Target, a polyketide cyclase from Actinomycetota: MASLRHERQVDAPADFVWAVIRDPASIPAWFPGIVSCTVEGTRRTIRTATGLEIPEEILVSDALLRRFAYRITAPLYELHVGTIDVFALDSHSSLCVYGTTALPDTLALIVAGATKGALEEIARLAETSYHQATE

Starting binder, a minibinder of 90 residues: VKVRIEEENGRFTVYYSLEGDGNFEKLIVLIEDGYIKVYDASSPDPILAKKAPTDPNFEINVYAVDRPEYLYIVVVDKNGLFLLIYEVPK

A model of the two together, with the target as the first chain:
Amino acid sequence: MASLRHERQVDAPADFVWAVIRDPASIPAWFPGIVSCTVEGTRRTIRTATGLEIPEEILVSDALLRRFAYRITAPLYELHVGTIDVFALDSHSSLCVYGTTALPDTLALIVAGATKGALEEIARLAETSYHQATE
Amino acid sequence: VKVRIEEENGRFTVYYSLEGDGNFEKLIVLIEDGYIKVYDASSPDPILAKKAPTDPNFEINVYAVDRPEYLYIVVVDKNGLFLLIYEVPK
């Protein structure tokens, strides 16, 4: 089992970062390579560039903590948990943390490449939105 | 289960033995004619093909994931996002 974490300081308030990710259906807008998804209750199915569908389940969406957690339920995973946490640093900045825990270990390493790109996109979208709102 | 993956110029050769003996099966994974293709070495036709993104510099990586009912051959883009999953039954 491997557990990997990316973190990014964001030049936007925590609520601007949370707004990017809080809707499970928003993932195509901020996760590079995800072209669409469907959401039915707590179940989300993402679609990648080749039309491959990957089933997921939403575990946590906590607006007070600003925590979003999910799992990939595809059979190639023995275990997967993805977690995005958003922490206020001050009134103008925040820390966004994207963690991946998976088994077999190879899958955690593969997914961690994709989540690093997603974290950078989340930060860029939040910063863009905040700067537009304050100009 | 034993698996070895060799790459030459974007062409991946996957050798696998489900029983872990000296008898290896072979798959070929590559981008060809705008498609990501998987070949069994015994067949001239691909066993799986999906249209690749149109970027002429698009690249793939190939991994093996050993699970109880299947050996999974996973094809990803350079960022680790899944493109194809081929299942070898055990």

The binder starts with its later strands and a connecting loop against the target. Its strands meet target T50, L52, P75, L76, E78 and P104, along with helix residues L107 and I110, while the loop reaches target G33, T48, I54, Y77 and A114. All structures and changes in binding described here are computer predictions, not measurements. Each design makes replacements in the running best, initially the starting binder, and is compared with it.

Binder Y72 rests on target P75 and L76. Binder F82, in the loop, lies against target I54, L76, Y77 and I110 and hydrogen-bonds through its backbone to target T48. What happens with Y72->R and F82->Y together?

Prediction: The design ranks far worse and is dropped. No reliable binding arrangement emerges, so its contacts cannot be read. Either a charge or a hydroxyl could be awkward among these largely nonpolar neighbors, but the two effects cannot be separated.

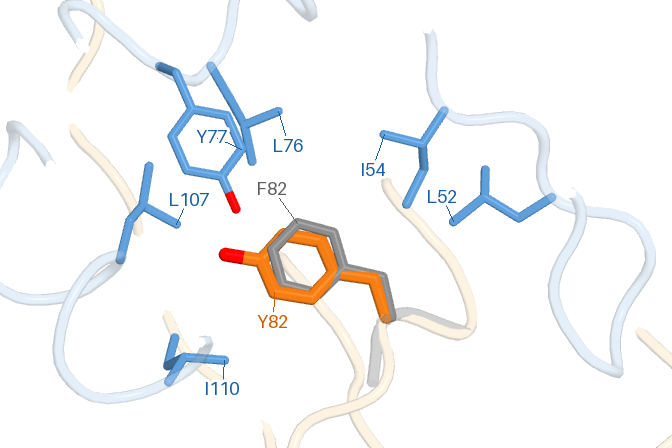
F82->Y overlaid on the earlier design's pose near target I54, L76, Y77 and I110, with the old side chain gray, the new one orange and target residues blue. Here and below, any dashes link polar atoms that lie close in one sampled model; some don't hold up in repeat predictions, and the text doesn't count them.

Binder K2, in the first strand, has no lasting contact with the target. What does K2->E do?

Prediction: The ranking is about the same, and the replacement is not kept. E2 also stays clear of the target, which probably explains why reversing the charge matters so little.

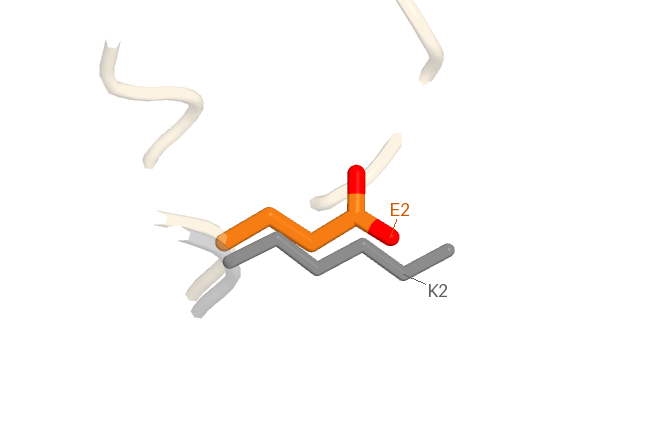
K2->E, with no target residue close enough to draw.

Binder R67, in the sixth strand, forms a salt bridge with target E78, hydrogen-bonds to the backbone of target P75 and lies against target L76, E78 and P104. How does R67->F fare?

Prediction: This is a far poorer predicted binder and is discarded. The ring still touches target L76 and P104, but the salt bridge and hydrogen bond are gone. Nonpolar contact, including some gained elsewhere, apparently cannot replace them.

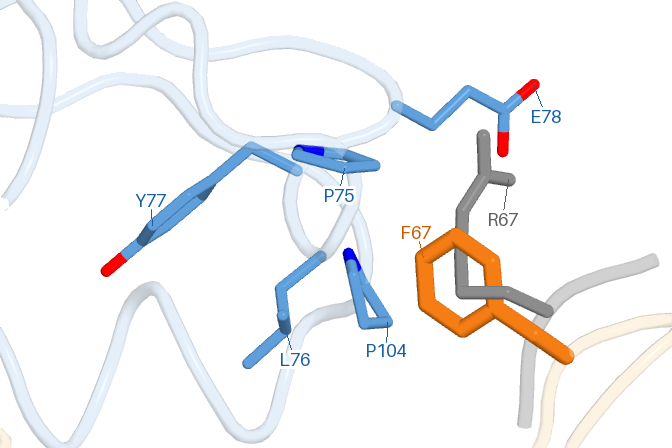
R67->F beside target P75, L76, E78 and P104.

Binder I85, in the eighth strand, touches target L52 and L76. What follows from I85->D?

Prediction: The design ranks about level, so I85 stays. Aspartate makes no lasting contact, and binder F82 leaves target I54 and Y77. However, binder V65 and V74 now meet target L76, and binder R67 bonds to its backbone, which may offset the losses.

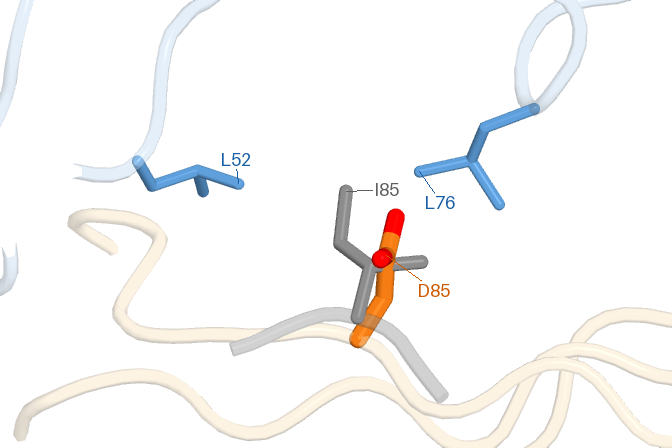
I85->D beside target L52 and L76.

The ring of binder F82 sits among target I54, L76, Y77 and I110. What is the effect of F82->L?

Prediction: The design ranks better and becomes the running best. Leucine keeps the backbone bond to target T48 and contact with target I54 and L76, giving up the rest. Binder V65 and V74 gain contact with target L76 as binder I85 loses it, and binder L81 reaches target I34. Removing the rigid ring may let the surrounding residues settle more comfortably.

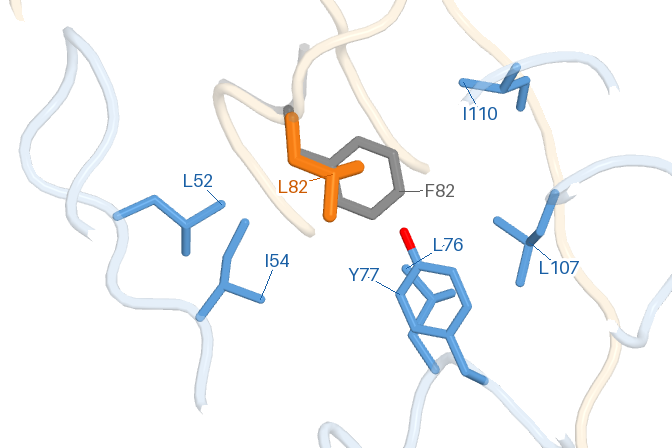
F82->L among target I54, L76, Y77 and I110.

Binder V88 lies in the eighth strand without steadily touching the target. How does V88->I compare?

Prediction: There is little change in rank, and V88 remains. Isoleucine makes no steady contact either, so its extra carbon seems to have nothing to offer the interface.

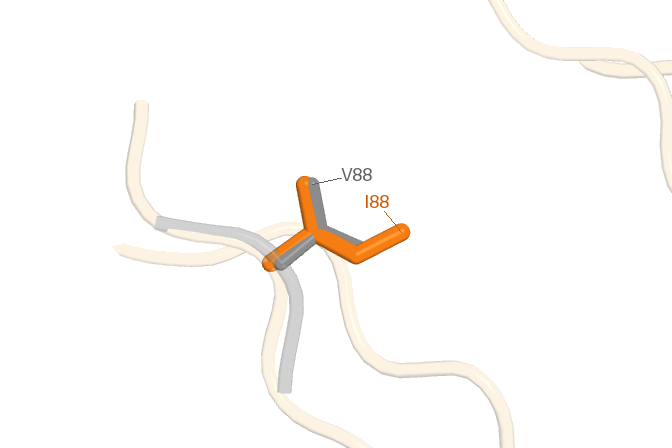
V88->I, with no target residue near enough to show.

Binder V74 touches target L76, while binder L83 rests on target T50 and hydrogen-bonds to it through the backbone. What comes of V74->K with L83->M?

Prediction: The pair ranks far lower and is dropped, with no dependable placement on the target. A charged lysine against the nonpolar target L76 is a plausible cause, but neither replacement is tested alone.

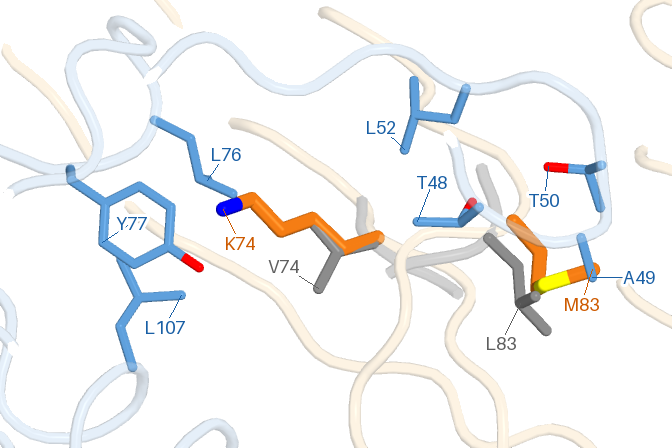
V74->K and L83->M overlaid on the earlier design's pose near target T48, T50, L52 and L76.

Binder L82 touches target I54 and L76 and bonds to target T48 through its backbone; binder I85 touches target L52. How do L82->I and I85->V fare together?

Prediction: The design ranks worse and is not kept. I82 shifts to target L52 and loses the backbone bond, while V85 only grazes target L76. Binder K50 also leaves target T50, and binder L81 leaves target I34. The loop may be seated less well, though neither replacement can be singled out.

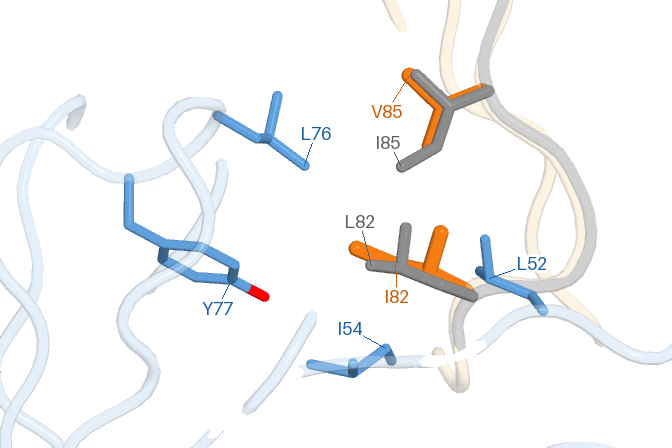
L82->I and I85->V near target L52, I54, L76 and Y77.

Binder L81, in the loop, lies against target G33, I34 and T48. What does L81->M do?

Prediction: The rank hardly moves, so L81 stays. Methionine preserves these contacts and also reaches target F31. Either nonpolar side chain seems to cover this patch adequately.

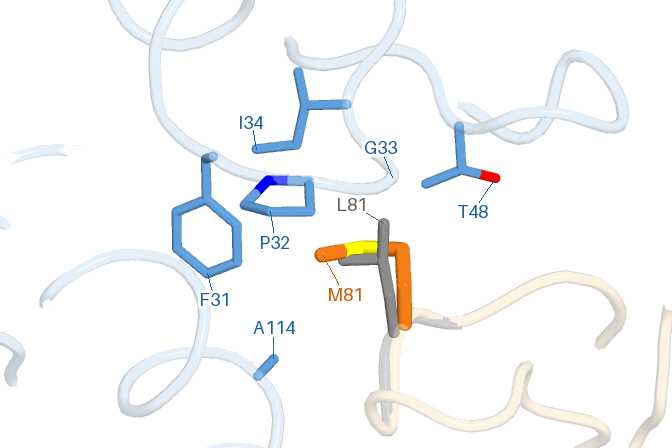
L81->M beside target F31, G33, I34 and T48.

Binder K51, in the fifth strand, only brushes target T50. What happens with K51->P?

Prediction: The design ranks about the same and is not carried forward. Proline brushes target T50 too. It often disrupts strands, but any such cost does not show at this interface.

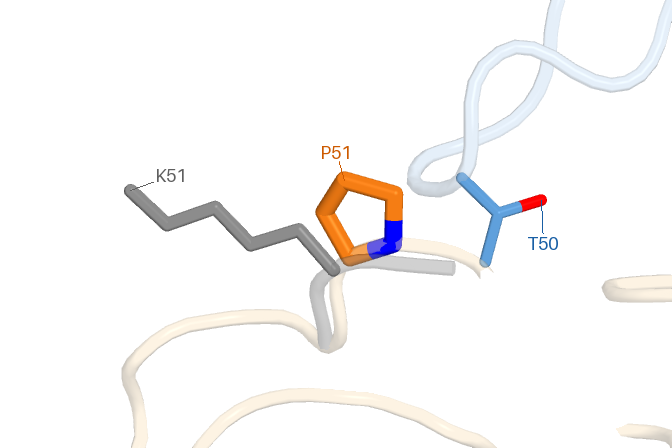
K51->P beside target T50.

Binder K51 grazes target T50, and binder R67 pairs with target E78, bonds to the backbone of target P75 and touches target P104. What is the effect of K51->E with R67->D?

Prediction: This is a poorer predicted binder and is set aside. E51 still grazes target T50, whereas D67 has no lasting contact. The lost arginine interactions are a likely cause, given the result for R67->F, and aspartate could repel target E78. A contribution from K51->E cannot be excluded.

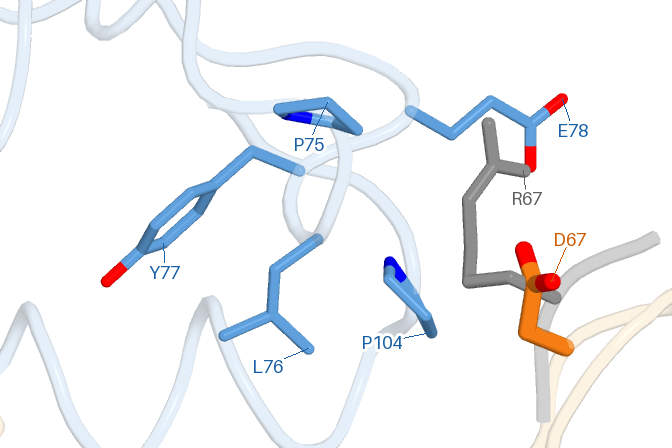
R67->D near target P75, L76, E78 and P104.

Binder L82 meets target I54 and L76, with its backbone bonded to target T48. How does L82->T compare?

Prediction: The two rank about equally, and leucine stays. Threonine moves its side-chain contact to target L52 but keeps the backbone bond. That bond may matter more than nonpolar bulk. Threonine branches near the backbone just as isoleucine does, so branching alone is unlikely to explain the earlier result with I82.

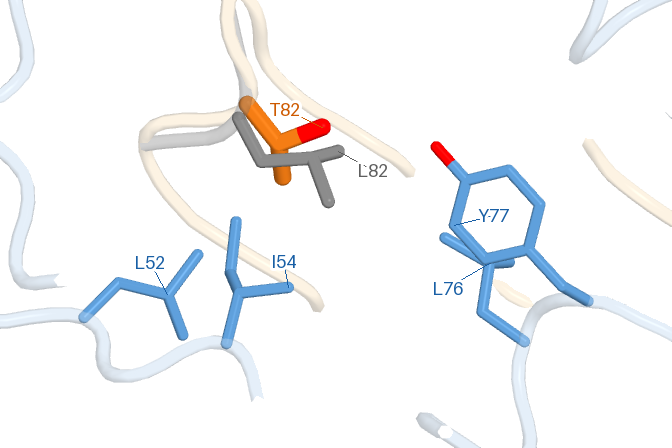
L82->T near target L52, I54, L76 and Y77.

Binder D66, in the sixth strand, makes only glancing contact with target P104. What follows from D66->E?

Prediction: The ranking is essentially unchanged, and D66 remains. Glutamate has the same charge and the same glancing contact, so its extra length appears to go unused.

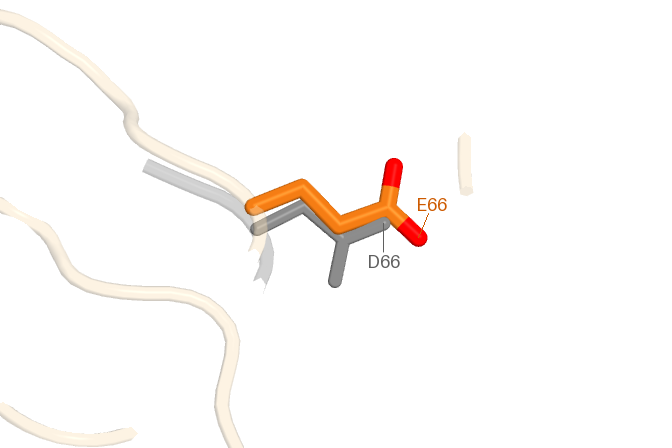
D66->E, with no target residue close enough to draw.

Binder L83, in the eighth strand, lies against target T50 and bonds to it through the backbone. What does L83->Q do?

Prediction: The design ranks about level and is not kept. Glutamine preserves both interactions and adds a side-chain hydrogen bond to the backbone of target T50. Contacts elsewhere are traded: binder V76 meets target I110, for example, while binder K50 leaves target T50. The new bond may simply repay the cost of taking the amide out of water.

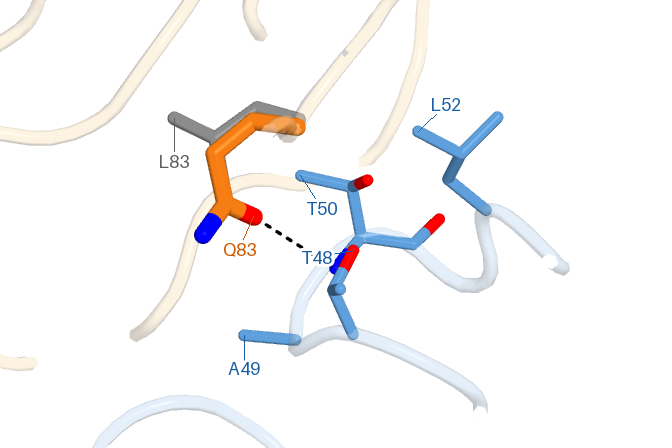
L83->Q beside target T48, A49, T50 and L52.

Binder L82 has its side chain against target I54 and L76 and its backbone bonded to target T48. How does L82->M fare?

Prediction: No clear difference appears, so the running best stands. Methionine keeps the backbone bond and touches target L76 and Y77, while binder V65 and V74 lose contact with target L76. This looks like an even exchange of nonpolar contacts.

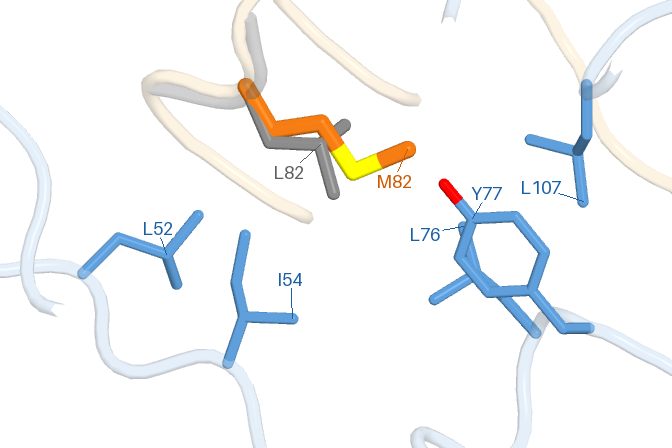
L82->M among target I54, L76, Y77 and L107.

Binder K2 has no steady target contact, while binder L82 touches target I54 and L76 and bonds to target T48. What comes of K2->E with L82->E?

Prediction: The design ranks higher and becomes the running best, with both replacements kept. E2 stays away from the target. E82 retains the backbone bond, lies against target I54 and Y77, and hydrogen-bonds to that tyrosine. Binder R67 also gains a bond to the backbone of target L76.

Since K2->E alone changes little in the starting binder, position 82 is the likelier source of the gain. Glutamate's carbon chain can rest on nonpolar neighbors while its tip accepts a hydrogen bond, which may suit this mixed surface.

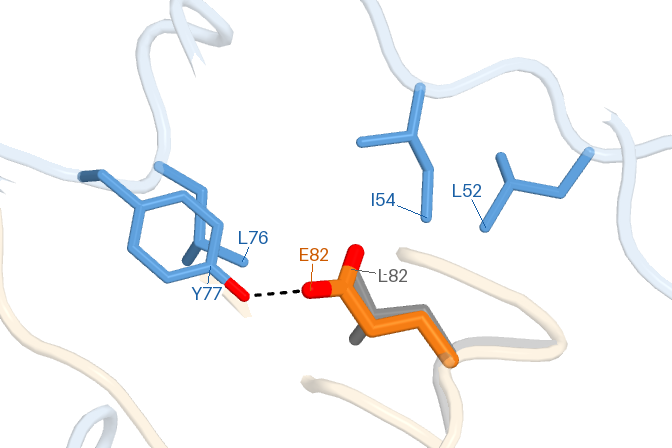
L82->E among target L52, I54, L76 and Y77.

Binder R67 now bonds to the backbones of target P75 and L76, forms its salt bridge with target E78 and touches target P104. What happens with R67->N?

Prediction: The design ranks lower, and arginine stays. Asparagine only skims target P75. Polarity alone seems insufficient: like phenylalanine and aspartate, it lacks arginine's combination of reach and positive charge.

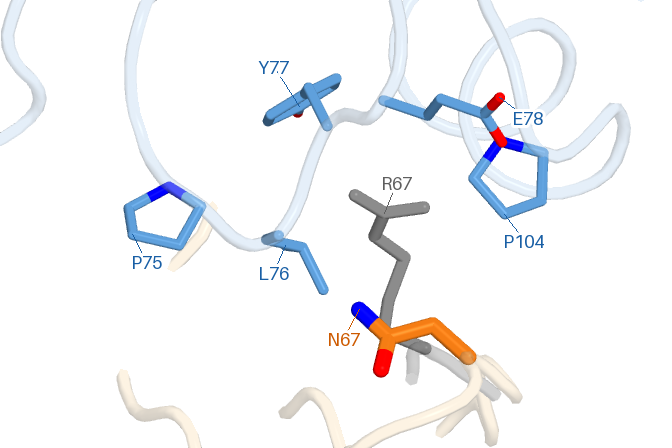
R67->N near target P75, L76, E78 and P104.

Binder L83 contacts target T50 through both its side chain and a backbone hydrogen bond. How does L83->I compare?

Prediction: The rank is much the same, and L83 remains. Isoleucine loses the side-chain contact but keeps the bond, suggesting that the backbone does the more useful work here.

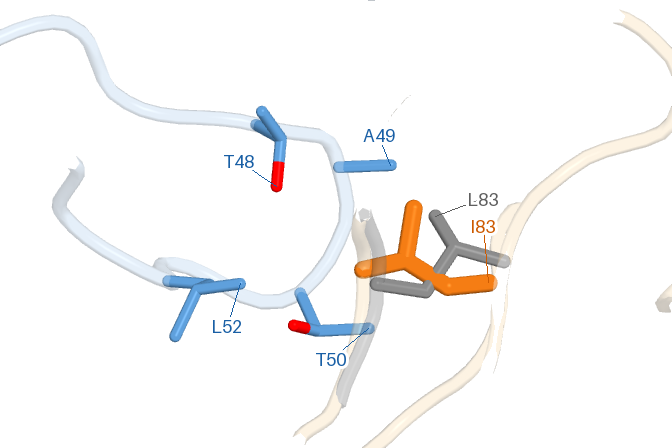
L83->I beside target T48, A49, T50 and L52.

Binder D66 still just brushes target P104. What does D66->E do now that the binder carries E2 and E82?

Prediction: The design ranks about the same and is not kept. E66 likewise only brushes target P104, probably too lightly for its length to matter.

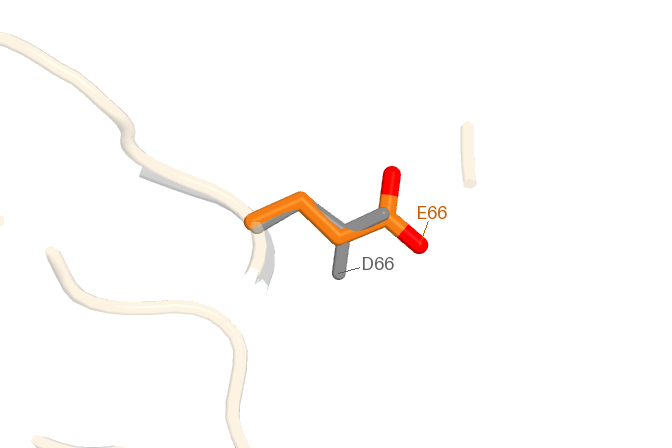
D66->E, with no target residue near enough to show.

The best design overall carries K2->E and F82->E, the latter reached by way of leucine. It ranks far better than the starting binder, and its interface is predicted with confidence.

Its sequence is: VEVRIEEENGRFTVYYSLEGDGNFEKLIVLIEDGYIKVYDASSPDPILAKKAPTDPNFEINVYAVDRPEYLYIVVVDKNGLELLIYEVPK

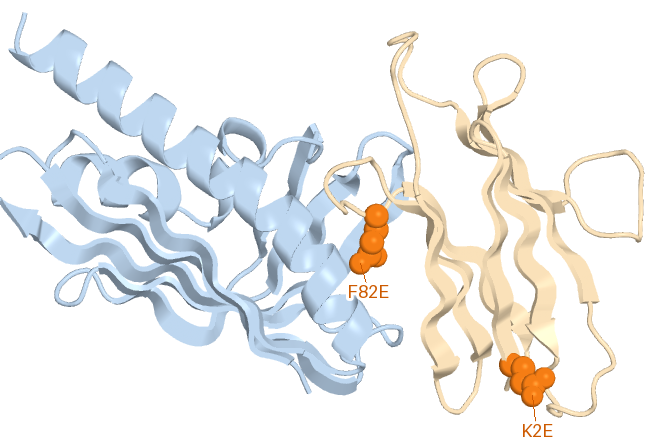
The whole final complex, with the target pale blue, the binder pale orange and side chains that differ from the start as orange spheres.

For this target, the predictions favor a nonpolar patch bordered by well-placed polar interactions. The clearest preference is arginine at binder position 67, long enough to pair with target E78 and bond to the backbones of target P75 and L76. At binder position 82 they favor glutamate, which touches target I54 and hydrogen-bonds to target Y77. Leucine, methionine and threonine are workable there, and leucine ranks above the original phenylalanine.

Backbone hydrogen bonds from binder N79, E82 and L83 to target A114, T48 and T50, respectively, hold the loop and the next strand in the modelled complex. Binder V65, Y72 and V74 cover target L76, binder Y63 meets target I110, and leucine or methionine at binder position 81 covers target G33 and I34. Binder positions 2, 51, 66, 83, 85 and 88 each accept the single replacements tried with little effect, even where contacts are added or lost.

The predictions argue against replacing binder R67 with a short or nonpolar side chain. They also suggest caution about disturbing the backbone bond to target T48 or putting positive charges at binder positions 72 and 74 beside target L76, although that evidence comes only from paired replacements.